Biochemist: The target is a YdhG-like domain-containing protein from Actinomycetes: MGKPQTVDEYIGGFAGQGRELLEQVRALVLDAVPAASEAIKWGHPAWVHPSGTILFMVSGHTKHANVVFTPSTREAFDADLADFATGKGSVKLPYGRPVPGDLLRRMMAFRVREHEDDGVLWM

The starting minibinder is: SFERVLRRVEAELERELGERDPELVRRLAAEFRRSPEAAHAFYPSMLQGDDVAARAIERLERRVRQ

This is the structural model for those sequences.
Amino acid sequence: MGKPQTVDEYIGGFAGQGRELLEQVRALVLDAVPAASEAIKWGHPAWVHPSGTILFMVSGHTKHANVVFTPSTREAFDADLADFATGKGSVKLPYGRPVPGDLLRRMMAFRVREHEDDGVLWM
Amino acid sequence: SFERVLRRVEAELERELGERDPELVRRLAAEFRRSPEAAHAFYPSMLQGDDVAARAIERLERRVRQ
Repeated sequence: MGKPQTVDEYIGGFAGQGRELLEQVRALVLDAVPAASEAIKWGHPAWVHPSGTILFMVSGHTKHANVVFTPSTREAFDADLADFATGKGSVKLPYGRPVPGDLLRRMMAFRVREHEDDGVLWM
Repeated sequence: SFERVLRRVEAELERELGERDPELVRRLAAEFRRSPEAAHAFYPSMLQGDDVAARAIERLERRVRQ
């Protein structure tokens, strides 16, 4: 078994509630940012703007997934994220809990705007 | 630029390990200069919670101590 080369292969390595959550996040990105392309970056799903910059990533873990944005995007939603565990750019989504779709959609839109309007890169 | 990425990842290593194991910080920084892919791969782990960053550091530590 090699490393996953596609988001399908990556998600295929998960079962149960983990797979369900990853599929929900993937569907949300497709709806919110249809212009983004899917890729695997450093072993994890990434969504790439037509300009070539990474917009955000997802990582799946044993009991949760992280949706990873730029620090500036994550910080812009501090108040909305008060009830979530967060990292410098990430939001933790425990498996088996509802995906906060409207919040994530707003964060994805913010990330796209900060890149397109202000030139904010992934790194 | 890679130099900016390198400075960011090195600062994080110093913050996490600087007091506990300064020699490891120097070895990991050298590894990142030798392997830009390793530095780029580590950066997203820094953006996640402390448990993810810590596990990424542990993996790097095992590689450099071989």

Structural biologist: Every structure and effect here is a computational prediction, without experimental confirmation.

Biochemist: What does R8->W do in the binder's first helix?

Structural biologist: It ranks far lower than the start, our baseline. R8 only grazes target M123, and with tryptophan the binder has no reliable placement. So slight a contact doesn't explain the loss.

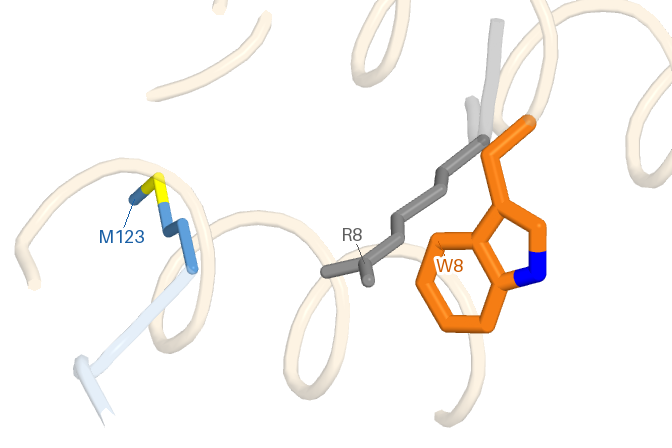
R8->W overlaid on the baseline pose near M123, with the old side chain gray, the new orange and the target blue. In every panel, a dashed line is a polar contact in that particular model; only those that persist from model to model count as bonds in the text.

Biochemist: And E12->Q/A41->F, in helices 1 and 3?

Structural biologist: That is predicted to be very damaging. E12 forms a salt bridge with target K88, and A41 rests against target W42. The variant's position is uncertain; lost charge or added bulk could be responsible.

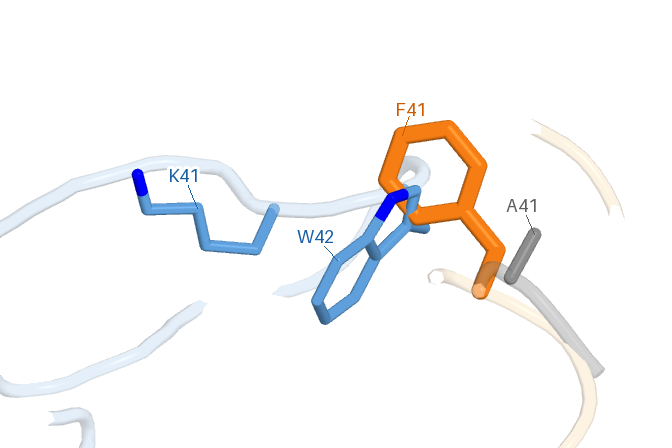
A41->F overlaid on the baseline pose near target K41 and W42.

Biochemist: How does Y43->W fare in helix 3?

Structural biologist: It underperforms badly in silico. Tyrosine lies against target M123, while tryptophan yields no convincing complex, perhaps because its larger ring doesn't fit.

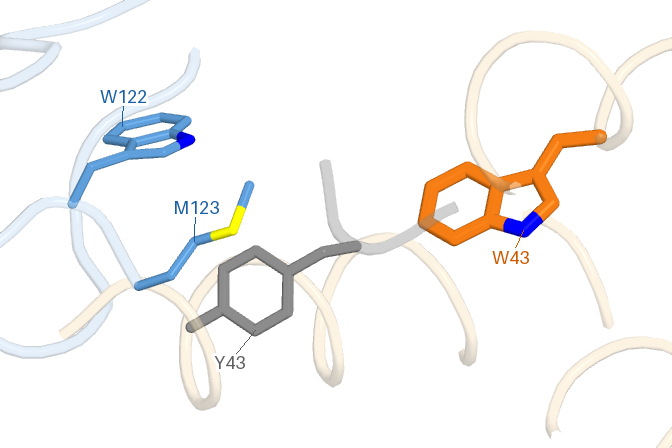
Y43->W superimposed on the baseline beside target W122 and M123.

Biochemist: What about M46->Y/D51->H, in helices 3 and 4?

Structural biologist: The pair ranks far lower. M46 brushes target K88 and D51 brushes target H64, which hardly explains why the variant cannot be placed reliably.

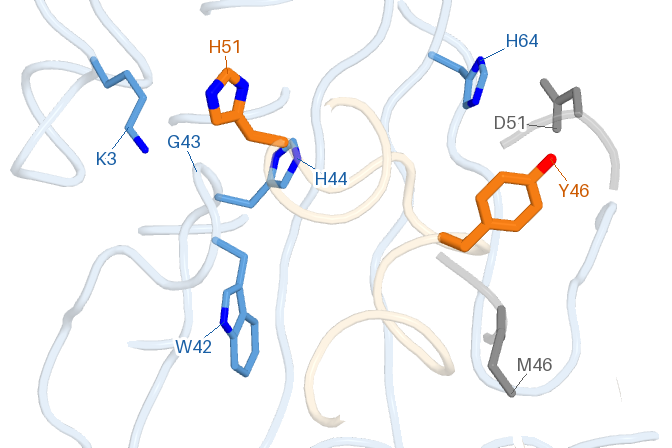
M46->Y/D51->H overlaid on the baseline pose near target W42, H44 and H64.

Biochemist: And R4->E/Q48->P, in helices 1 and 3?

Structural biologist: It is predicted to be strongly deleterious. R4 hydrogen-bonds to the backbone of target M123, and Q48 to target S59 and N66. The variant has no dependable pose. Proline cannot replace those amide bonds and can distort a helix, but either change could contribute.

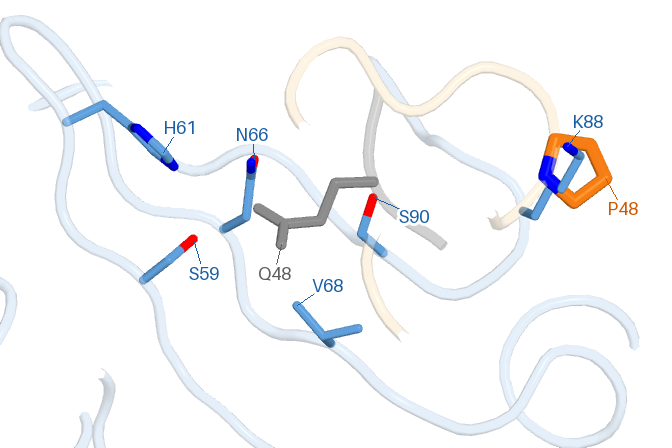
Q48->P superimposed on the baseline near target S59, N66 and S90.

Biochemist: What happens with Q48->L/V52->D?

Structural biologist: It ranks much lower, with its docking unresolved. Leucine lacks glutamine's hydrogen-bonding groups, while aspartate puts a charge where V52, in helix 4, skims target H61 and N66. Both might hurt.

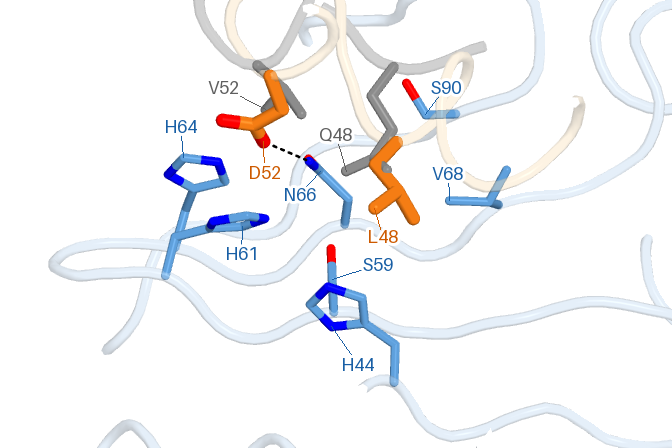
Q48->L/V52->D with target S59, H61 and N66.

Biochemist: And V52->A by itself?

Structural biologist: It is predicted to destabilize the complex greatly, leaving no clear pose. Valine's marginal target contacts don't account for that.

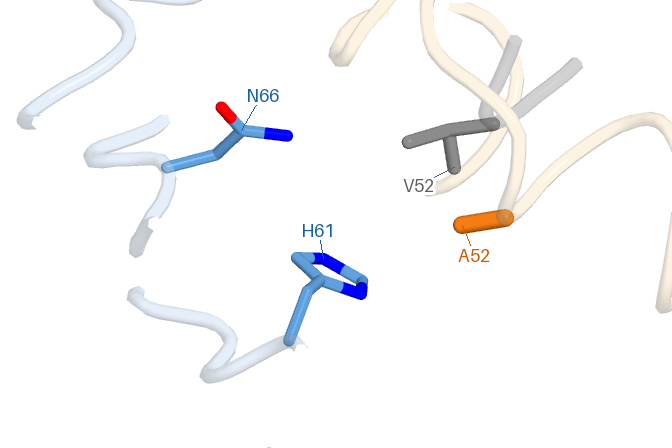
V52->A beside target H61 and N66.

Biochemist: How about Q48->R alone?

Structural biologist: Arginine underperforms severely in silico and leaves the placement uncertain. Besides hydrogen-bonding, glutamine nestles against target N66, V68 and S90, so I infer that a longer, charged side chain suits this site poorly.

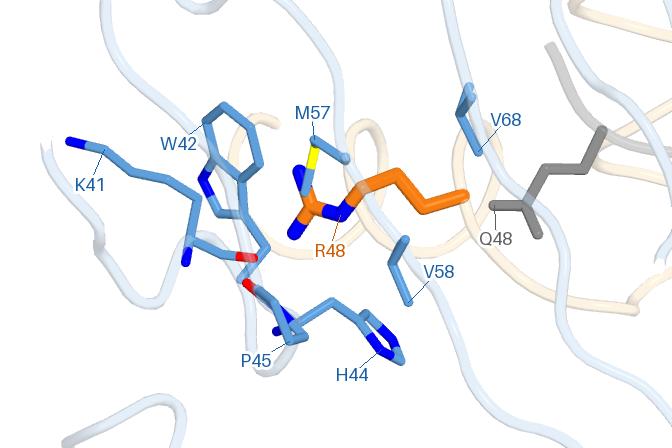
Q48->R overlaid on the baseline pose near target H44, M57 and V68.

Biochemist: What does L47->Y/G49->T do, in helix 3 and the following loop?

Structural biologist: It is predicted to be highly damaging. L47 sits against target V68, P71 and W122, and its backbone hydrogen-bonds to target K88, G89 and S90. G49 lightly touches target G87 and S90. No trustworthy pose remains; tyrosine may be too large, or threonine may restrict the loop.

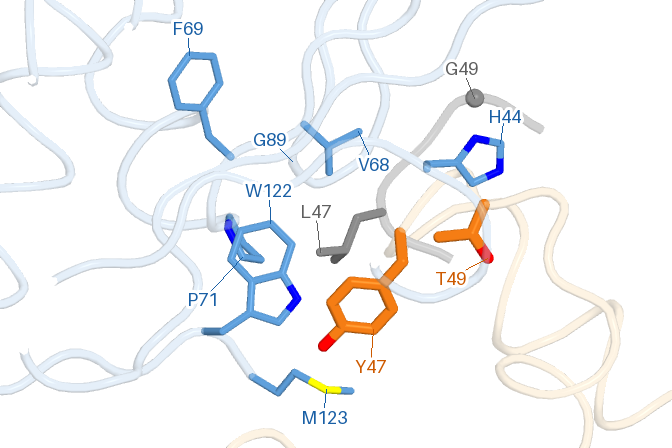
L47->Y/G49->T with target V68, P71, G89 and W122.

Biochemist: And the trial of R4->L/Q48->D?

Structural biologist: It ranks far lower, without a settled pose. Leucine cannot make arginine's hydrogen bond, and aspartate is charged and shorter than glutamine, so it may miss target S59 and N66. Their effects can't be separated.

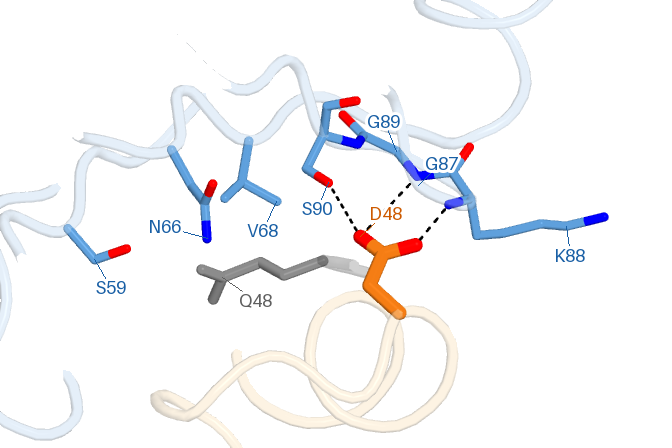
Q48->D among target S59, N66 and S90.

Biochemist: What about Y43->F/Q48->L?

Structural biologist: This is predicted to be strongly deleterious, and the new contacts are uncertain. The binder loses a hydroxyl at 43 and an amide at 48. The other trials at 48 make the amide suspect, though this one doesn't isolate it.

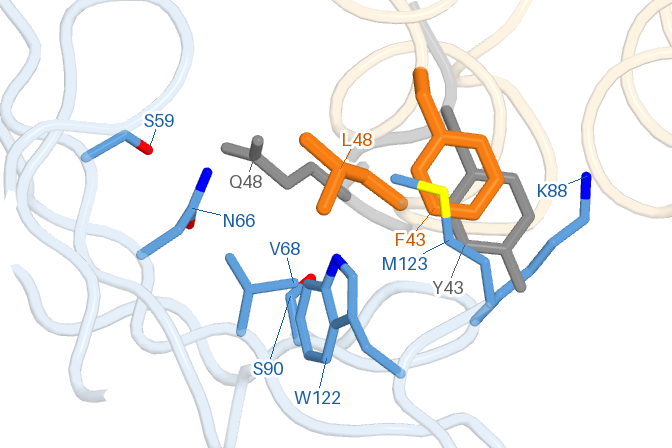
Y43->F/Q48->L superimposed on the baseline near target S59, N66 and M123.

Biochemist: How does V5->L fare in helix 1?

Structural biologist: It is predicted to be beneficial and becomes the baseline. Both residues lean on target M123; leucine's extra reach may fit that hydrophobic side chain more snugly.

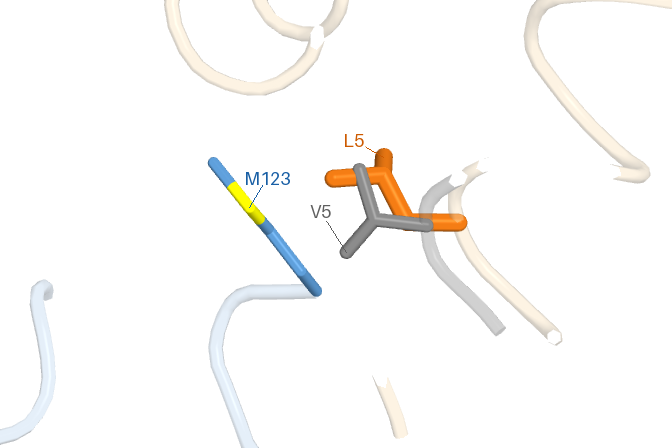
V5->L beside target M123.

Biochemist: And E37->R, in helix 3?

Structural biologist: It ranks far below the new baseline. E37 hydrogen-bonds to target W42, presumably accepting from the indole NH. Arginine's side chain cannot accept that bond, which may be why no reliable complex emerges.

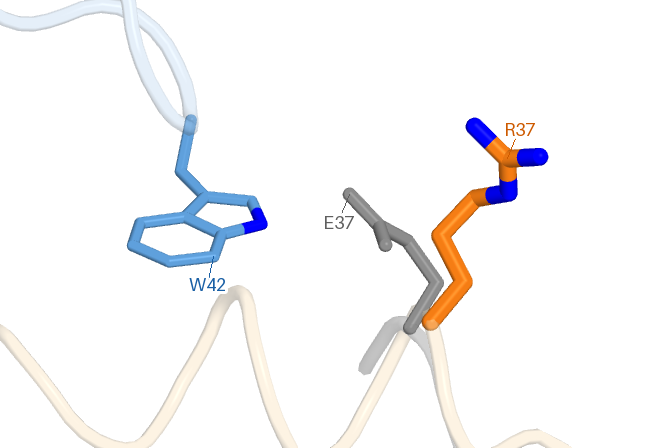
E37->R overlaid on the baseline pose beside target W42.

Biochemist: What happens with Y43->M/R55->L?

Structural biologist: It underperforms heavily in silico, with no definite placement. Y43 contacts target M123, whereas R55, in helix 4, scarcely reaches target H61. Losing the aromatic ring is a plausible cause, but neither change appears alone.

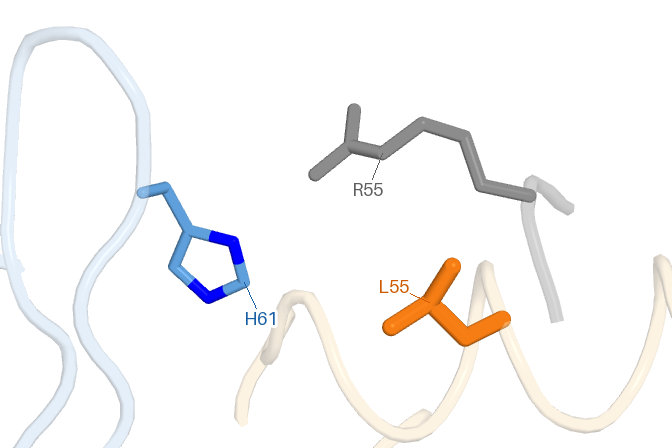
R55->L superimposed on the baseline near target H61.

Biochemist: And R4->E/E16->Q, both in helix 1?

Structural biologist: The pair is predicted to be advantageous and joins the baseline. Neither position holds a persistent target contact before or after, since R4's original hydrogen bond is no longer steady in the L5 design. Binder Y43 gains packing against target W122, but the contacts offer no direct explanation. In hindsight, proline looks the likelier culprit in R4->E/Q48->P.

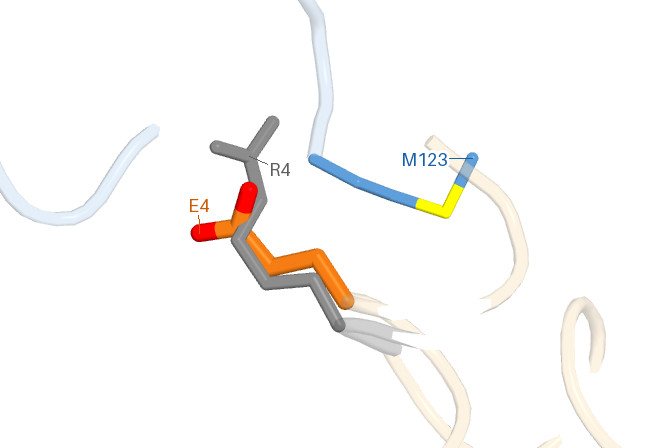
R4->E with target M123.

Biochemist: What does H40->R/P44->F do in helix 3?

Structural biologist: It outperforms the baseline in silico and is carried forward. Arginine keeps histidine's packing against target W42 and M123. Phenylalanine keeps proline's contacts with target W42 and M57 and also reaches H44 and V68. Binder Q48 gains a backbone hydrogen bond to target S90 but stops packing against N66 and V68, and binder Y43 loses target W122. The ring plausibly covers the target's strands better, and removing proline may steady the helix, but the credit belongs to the pair.

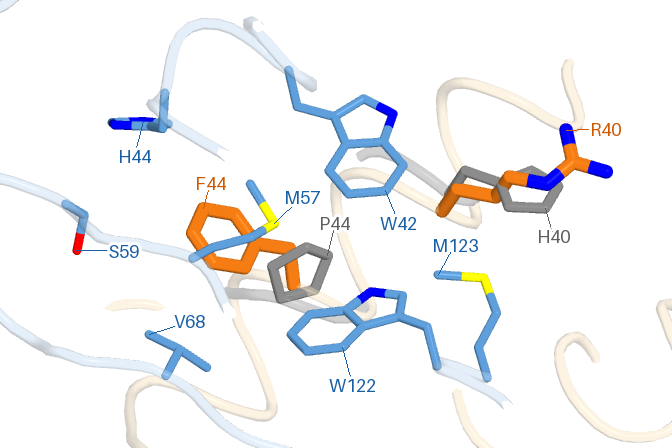
H40->R/P44->F with target W42, H44, M57, V68 and M123.

Biochemist: And A41->F/F44->M?

Structural biologist: It ranks far lower, so the baseline stands. F41 touches target W42 as alanine does, while M44 retains target W42 and M57 but loses H44 and V68. Added packing, of binder M46 against target K88 and binder Q48 against target N66 and V68, doesn't compensate. Methionine may cover too little surface, though A41->F also features in an earlier large loss.

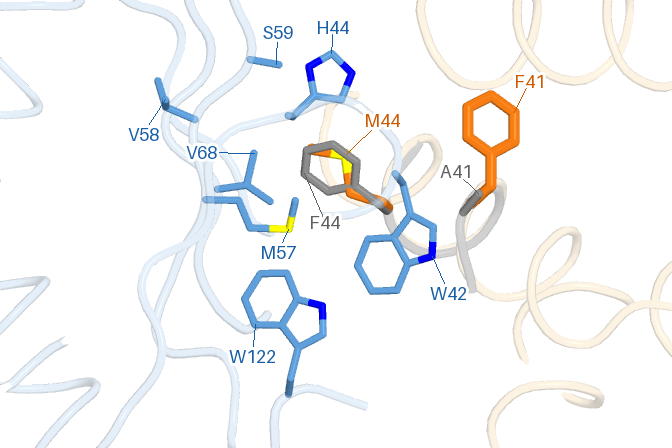
A41->F/F44->M with target W42, H44, M57 and V68.

Biochemist: Which design comes out best overall?

Structural biologist: The one carrying R4->E/V5->L/E16->Q/H40->R/P44->F, which ranks far higher than the start and has a confidently predicted interface: SFEELLRRVEAELERQLGERDPELVRRLAAEFRRSPEAARAFYFSMLQGDDVAARAIERLERRVRQ

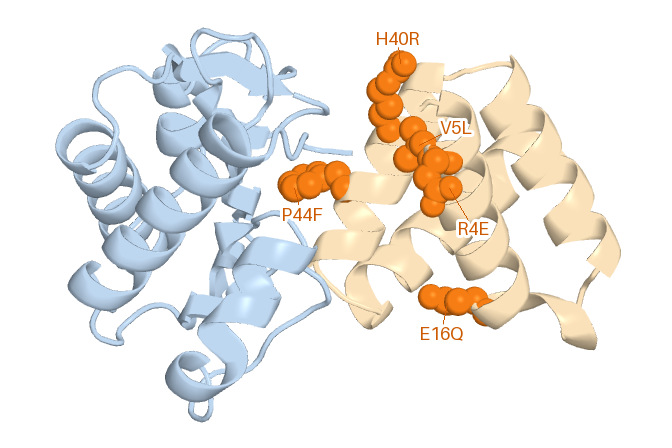
The final complex, with the target pale blue, the binder pale orange and side chains that differ from the start as orange spheres.

Biochemist: So what does this target want from a binder?

Structural biologist: The predictions favor an interface carried by helix 3. They favor an aromatic ring at binder position 44, spanning target W42, H44, M57 and V68, in company with R40. Leucine at 47 meets target V68, P71 and W122 while its backbone bonds to target K88 through S90. Glutamine at 48 supplies a neutral amide for target S59, H61 and N66.

Around target W42, they favor a hydrogen-bond acceptor at binder position 37 and probably a small residue at 41. Against target M123, they favor leucine at 5 and tyrosine at 43.

They disfavor arginine at 37 or 48, tryptophan at 8 or 43, and alanine at 52. Every variant replacing binder A41, Y43, L47 or Q48 ranks far lower, although most carry another change that could share the blame.